Q: What is the starting design, and how does it sit on its target?

The target, methionine–tRNA ligase or possibly one domain of it: MNNLQKNLTVSDFFKANINCGTIKKIEDFPEARNPSYKIWVDFGKELGIKQTAAQLTRVYSKNDLLGKQILAVTNFSSKRIAGFKSEFLTLGLDSDEGVVILQPERKVENGTRVY

The binder, an antibody Fv: VH: EVKLHQSGAELVNPGASVKISCKAPGYTFDHQEIEWVKQRPGHGLEWIGEIFLNSGTTNYNEKFKDKATFTADTSSNTAYMQLSSLTSDDSAVYYCAKESFRYWGQGTTVTVSS VL: DIELTQSPSSMYASLGERVTITCKASQDIKKLLNWFQQKPGKSPKTLIYHAKKLHDGVPSRFSGSGSGQDYSLIISSLEFEDMGIYYCLQNWDDFLTFGGGTKLELK

Backbone model:
């Protein structure tokens, strides 16, 4: 038993908006302290296109990521770091090769909420 | 040349509100932010805050959070700044800017009189 | 808040002279500093972004330098059209700040 939070409710889970989006544009981010890309993601009509920095440079080239769907927390407070405003948190998993993104197993409509 | 077009000069009474528009030419999803800047005569430039046109995300300079309100109309690529409870200190030229200040609007002069 | 201190606040210079304007940040801003020129009655115009990158259409006599907290705008050979007020801006953190400006006048 770690210091993990216990007794999580369904209500607690849904406080986070976790949505699917499609990567529309990627740029290098040399100003970032940790190696990162700038990404712009289409989260559908209601949420629109949002931008963030993501530490995805070890596993992925820009061409690998362009057009891929991702899962992200979209109601996280935005913050400007190194001159770039981050509006969402990309969900990823650590691996021996670097951070690996989470994706839907099949294509879904942009903006689809995780439950 | 990319130019931001701002609404015209305003002459307003103390205590009133004013709404300034800033229309960006064309749509680019990767350059969403519109910056707002104040310049009074004899004073430098002050950053008021910014709005991201597509997402509606706003970020205000704390000094202006009770003075300025940003909104946007994504379909027309137009940002708006409303200034409330106007006083003589609000008399200034107000600029919008885009793409990390690469492009500036022509300015909107607000004159608060009485 | 990150403060930007420009020096000098005003200066006179002769045509053809090399002009240097400085901007000092209250903390390291990692070269995220822009320079602007404003002529009387006009909107500001971007000269330099990311400390030293020249904006499109800006004459090559303008250059920028610096890192950390200390930055400079340089005009290698002053021309009549360069008269005006020069501002620096940092966009390192969420709260953007301008320098106080430097007024450049013909001697």
């Amino acid at each position: 038993m770690n210091n993990l939070q216990k007794n999580l409710t369904v209500s607690d889970f849904f406080k986070a908006n976790i949505n699917c989006g499609t990567i529309k544009k990627i740029e290098d981010f040399p100003e970032a302290r940790n190696p990162s890309y700038k990404i712009w993601v289409d989260f559908g009509k209601e949420l629109g296109i949002k931008q963030t920095a993501a530490q995805l440079t070890r596993v992925y080239s820009k061409n690998d990521l362009l057009g891929k769907q991702i899962l992200a927390v979209t109601n996280f407070s935005s913050k400007r770091i190194a001159g770039f405003k981050s509006e969402f948190l990309t969900l990823g998993l650590d691996s021996d090769e670097g951070v690996v993104i989470l994706q839907p197993e099949r294509k879904v409509e942009n903006g689809t909420r995780v439950y | 040349e990319v130019k931001l077009h701002q609404s015209g000069a305003e002459l307003v009474n103390p205590g009133a509100s004013v709404k300034i528009s800033c229309k960006a030419p064309g749509y680019t999803f990767d350059h969403q932010e519109i910056e707002w800047v104040k310049q009074r005569p004899g004073h430098g430039l002050e950053w008021i805050g910014e709005i991201f046109l597509n997402s509606g995300t706003t970020n205000y300079n704390e000094k202006f959070k009770d003075k300025a309100t940003f909104t946007a109309d994504t379909s027309s690529n137009t940002a708006y700044m409303q200034l409330s409870s106007l006083t003589s200190d609000d008399s200034a030229v107000y600029y919008c800017a885009k793409e990390s200040f690469r492009y500036w609007g022509q300015g909107t002069t607000v004159t608060v009189s009485s | 808040d990150i403060e930007l201190t420009q020096s000098p606040s005003s200066m006179y210079a002769s045509l053809g002279e090399r002009v240097t304007i400085t901007c000092k940040a209250s903390q390291d801003i990692k070269k995220l500093l822009n320079w602007f020129q404003q002529k009387p009655g006009k909107s500001p115009k971007t000269l330099i972004y990311h400390a030293k990158k020249l904006h499109d259409g800006v004459p090559s006599r303008f250059s920028g330098s610096g890192s950390g907290q200390d930055y400079s705008l340089i005009i290698s050979s002053l021309e009549f059209e360069d008269m005006g007020i020069y501002y620096c801006l940092q966009n390192w953190d969420d709260f953007l700040t301008f320098g106080g400006g430097t007024k450049l006048e013909l001697k």

A: All the structures and effects on binding here are computed, not measured. Binder residues are marked HC (heavy chain) or LC (light chain) and numbered sequentially along each chain; unmarked residues are the target's.

In CDR-H1, HC F29 lies against K24, K25, W40 and I49, and HC D30 forms a salt bridge with K25. In CDR-H2, HC E50 pairs with R80 and K85, while HC S55 and HC T57 hydrogen-bond to E87. The light chain, mainly through CDR-L3, covers the stretch from K79 to G83.

Q: What does HC D30→S do in CDR-H1?

A: It is expected to hurt. The aspartate rests against K25 and W40 and pairs with the lysine's charge, although it also sits near the acidic E27. With serine, the complex cannot be placed reliably. Losing the salt bridge may cost more than relieving the repulsion gains.

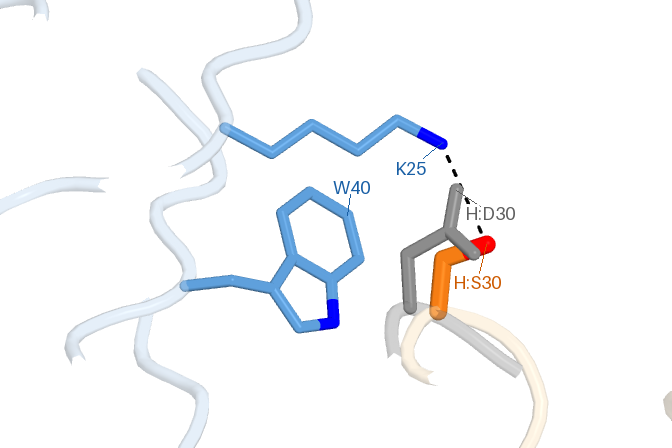
HC D30→S beside target K25 and W40, with the old side chain gray, the new one orange and target residues blue. Dashes in these pictures mark polar contacts in a single prediction; only those that persist from model to model count as bonds in the text.

Q: How about HC F52→L with LC K30→D and LC L96→I?

A: This variant is expected to help, and becomes the parent. HC L52 keeps the phenylalanine's contacts with Q51 and K85 and adds E87. LC K30 has no steady partner, whereas the aspartate forms a salt bridge with R33. LC I96 lies against R80, as the leucine does.

Elsewhere, HC H31 gains a hydrogen bond to E27, HC E33 bonds to Q51 and the K85 backbone, and LC W92 leaves A82. Swapping a base for an acid near an arginine makes chemical sense, but no single mutation can take the credit.

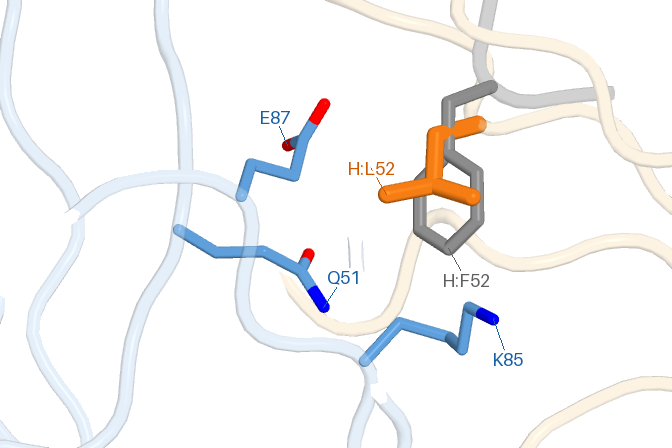
HC F52→L with target Q51, K85 and E87.

Q: What comes of HC L52→Q, HC S55→W and LC I96→W?

A: Together they are expected to hurt badly. In the parent, these positions meet Q51, K85, E87 and R80; the variant has no dependable fit. Tryptophan at HC 55 removes the hydroxyl that bonds to E87, both tryptophans add bulk, and glutamine makes a nonpolar contact polar. Any of these could be responsible.

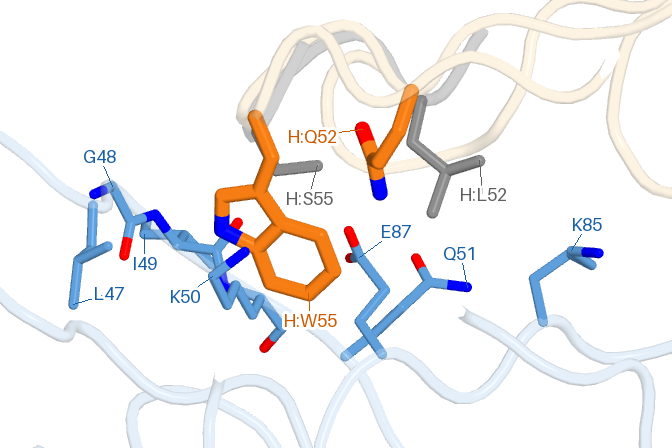
HC L52→Q and HC S55→W overlaid on the parent's pose, near target I49, Q51, K85 and E87.

Q: And HC E33→P with LC D94→E?

A: The pair is expected to hurt a great deal. HC E33 bonds to Q51 and the K85 backbone, while LC D94 lies along K79, hydrogen-bonds with R80 and pairs with K85. The variant's placement is uncertain. Proline cannot make the glutamate's bonds, and a longer acid at LC 94 may overshoot its partners, but the effects cannot be separated.

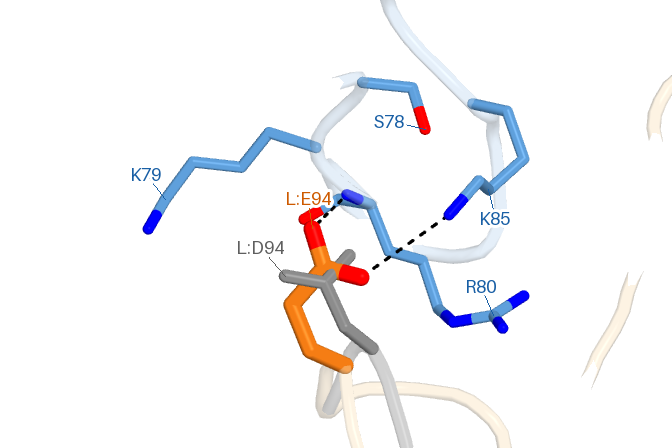
LC D94→E with target S78, K79, R80 and K85.

Q: What about HC E33→I, HC N59→R and LC I96→L?

A: These are expected to hurt severely, and no clear binding arrangement emerges. Isoleucine removes the polar group at HC 33. Arginine replaces an asparagine bonded to S78, bringing positive charge toward an already basic stretch. Both are likelier causes than LC L96, which simply restores the starting residue against R80.

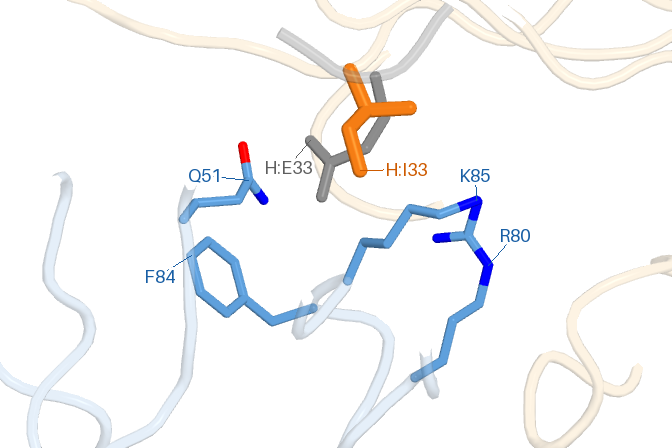
HC E33→I with target Q51, R80, F84 and K85.

Q: How do HC D30→Y, HC L52→K and LC I96→D fare?

A: The combination is expected to hurt greatly, leaving the complex poorly defined. Tyrosine gives up the salt bridge to K25, lysine puts a positive charge beside K85, and aspartate removes the nonpolar surface against R80. Each is a plausible cost, though none is isolated.

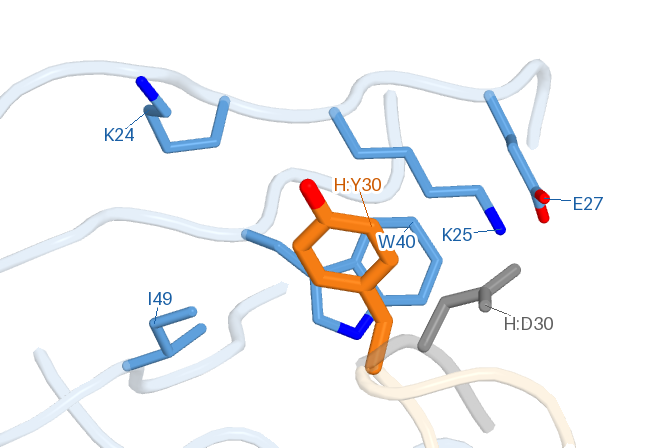
HC D30→Y with target K24, K25, E27, W40 and I49.

Q: What does HC E33→D do in CDR-H1?

A: It is expected to make little difference, so the parent stays. The shorter acid loses the bonds to Q51 and the K85 backbone and only grazes K85, while HC H31 settles against W40 and HC N54 against I49. Those gains may compensate, or keeping negative charge here may matter more than the exact bonds.

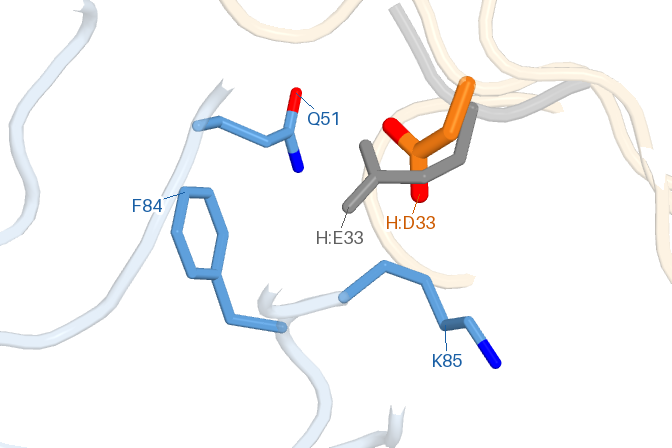
HC E33→D with target Q51, F84 and K85.

Q: And LC L32→F in CDR-L1?

A: This mutation alone is expected to hurt badly. The leucine rests against A82, and with phenylalanine the model finds no convincing fit. The rigid ring is probably too large for the space beside this target loop.

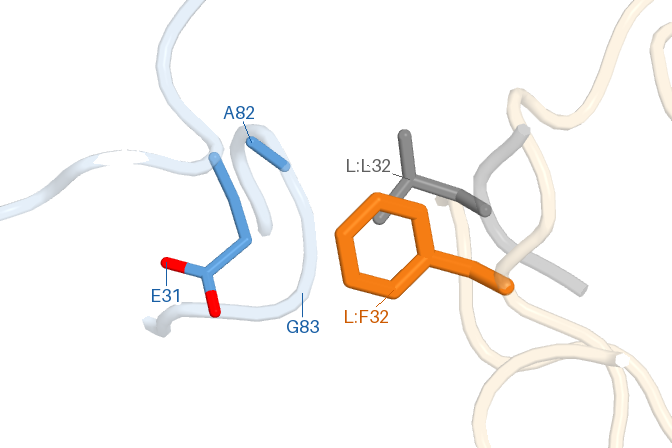
LC L32→F with target E31, A82 and G83.

Q: What happens with HC N54→G in CDR-H2?

A: Glycine is expected to help, and joins the parent. The asparagine only brushes I49, but now the backbones of both HC G54 and HC S55 hydrogen-bond to that residue's backbone. HC F29 gains a backbone hydrogen bond to W40, and HC Q32 also meets W40, while HC H31 loses its bond to E27. Glycine's small size and flexibility likely let the loop lie closer along the target strand.

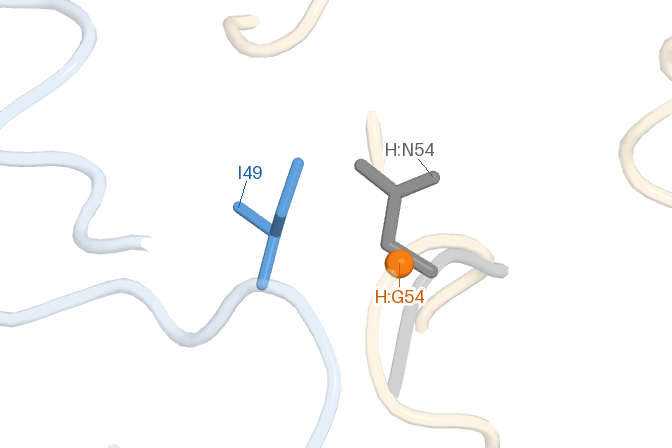
HC N54→G beside target I49.

Q: How about LC D94→Y in CDR-L3?

A: It is expected to hurt substantially. The aspartate sits by K79, bonds with R80 and forms a salt bridge with K85; the tyrosine variant has no reliable placement. A bulky, neutral ring seems poorly suited to this closely bonded, basic site.

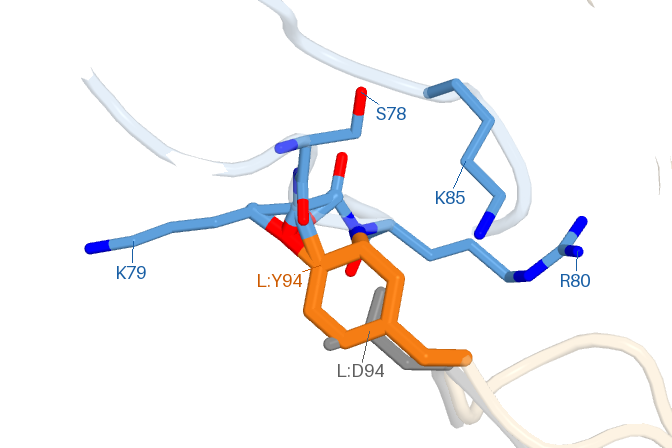
LC D94→Y with target S78, K79, R80 and K85.

Q: What do LC L32→V and LC K53→R do together?

A: They are expected to help, and both carry forward. Valine keeps the contact with A82, consistent with a site that prefers modest bulk. At LC 53, in CDR-L2, the lysine's salt bridge with E31 gives way to an arginine that lies against P30 and bonds to its backbone.

LC H50 also gains a bond to the E31 backbone, and HC H31 moves against W40 and I49 as HC F29 leaves K25 and W40. Either mutation, or both, could account for the gain.

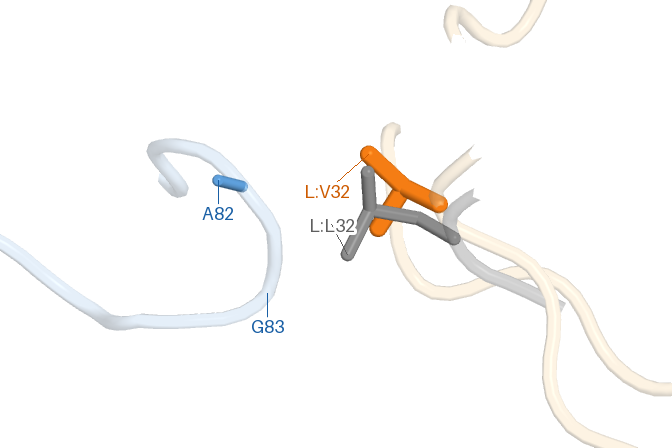
LC L32→V with target A82 and G83.

Q: And HC N59→A in CDR-H2?

A: No real change is expected, and the parent is kept. The hydrogen bond to S78 disappears, alanine hardly reaches K85, and LC D94 loses its salt bridge with K85. The contacts don't explain why this costs so little, but the asparagine appears dispensable.

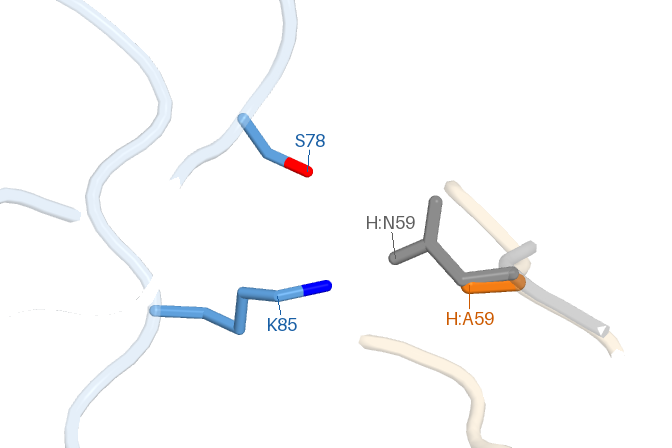
HC N59→A with target S78 and K85.

Q: What about LC D30→E in CDR-L1?

A: It is expected neither to help nor to hurt, so aspartate stays. The salt bridge with R33 fades to a glancing contact. That pairing may contribute little, or a nearby negative charge may be enough.

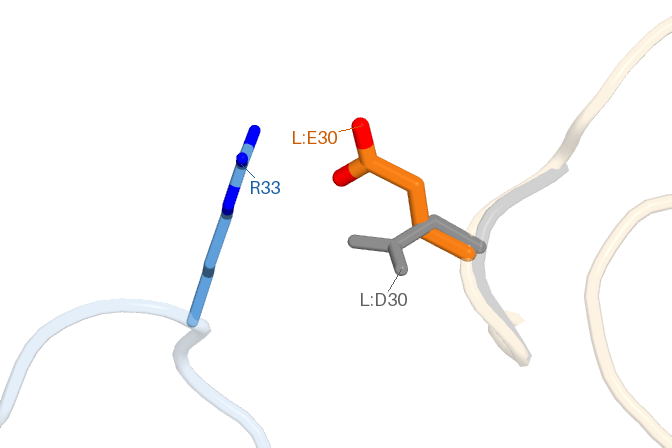
LC D30→E beside target R33.

Q: How does HC L52→E fare in CDR-H2?

A: It is expected to hurt sharply. The leucine lies against K85 and E87, and with glutamate the arrangement becomes uncertain. Although an acid could pair with K85, it would also sit near E87 and HC E50. The position seems to favor a nonpolar side chain, which fits the glutamine and lysine variants too.

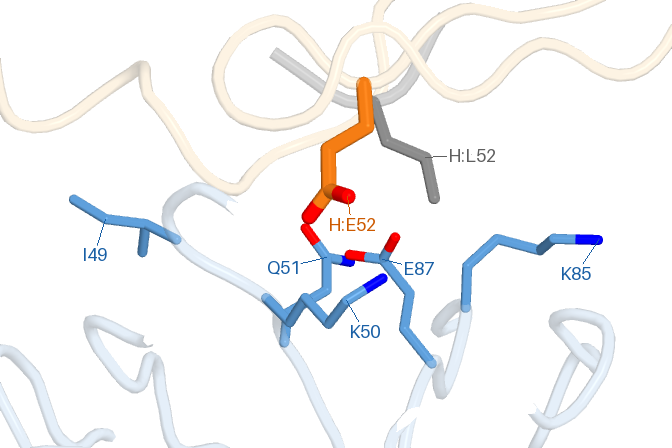
HC L52→E overlaid on the parent's pose, near target Q51, K85 and E87.

Q: What does HC H31→F do in CDR-H1?

A: This mutation is expected to help, and is kept. Histidine contacts W40 and I49; phenylalanine holds both, extends to K24 and K25, and makes a backbone hydrogen bond to W40. HC E33 also gains contact with Q51 and K85. The more hydrophobic ring probably suits this patch of tryptophan, isoleucine and lysine stems, which HC F29 covers in the starting design.

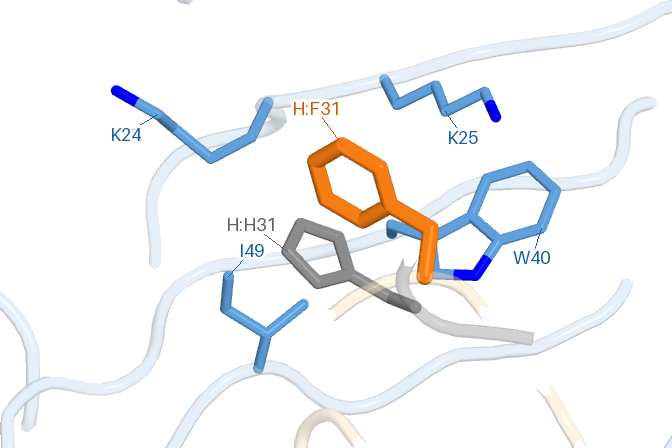
HC H31→F with target K24, K25, W40 and I49.

Q: Which design comes out best overall?

A: The one carrying HC H31→F, HC F52→L, HC N54→G, LC K30→D, LC L32→V, LC K53→R and LC L96→I. It is predicted to bind far better than the starting design, with a confidently modelled interface.

Its sequence: VH: EVKLHQSGAELVNPGASVKISCKAPGYTFDFQEIEWVKQRPGHGLEWIGEILLGSGTTNYNEKFKDKATFTADTSSNTAYMQLSSLTSDDSAVYYCAKESFRYWGQGTTVTVSS VL: DIELTQSPSSMYASLGERVTITCKASQDIDKVLNWFQQKPGKSPKTLIYHAKRLHDGVPSRFSGSGSGQDYSLIISSLEFEDMGIYYCLQNWDDFITFGGGTKLELK

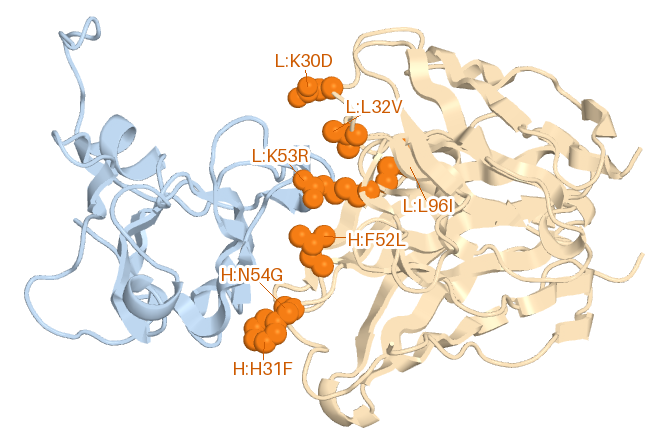
The whole final complex, with the target pale blue, the binder pale orange and side chains that differ from the start as orange spheres.

Q: What does this target want from a binder?

A: The predictions favor a hydrophobic ring at HC 31 over W40 and I49, a nonpolar residue at HC 52 against K85 and E87, and glycine at HC 54 for backbone pairing with I49. Around R80 and K85 they favor acids: HC E33 (or aspartate), HC E35, HC E50 and LC D94.

The best design also has hydroxyls at HC 55 and HC 57 for E87, compact aliphatic residues at LC 32 for A82 and LC 96 for R80, and arginine at LC 53 against P30, though these are not isolated individually. HC 59 tolerates alanine, and LC 30 takes either acid.

The predictions argue against phenylalanine at LC 32, tyrosine at LC 94 and glutamate at HC 52. Serine at HC 30 is also disfavored in the starting design, although the aspartate there is not among the final contacts. With less certainty, they discourage losing the acid at HC 33, adding bulk at HC 55 or LC 96, and placing positive charge near K85.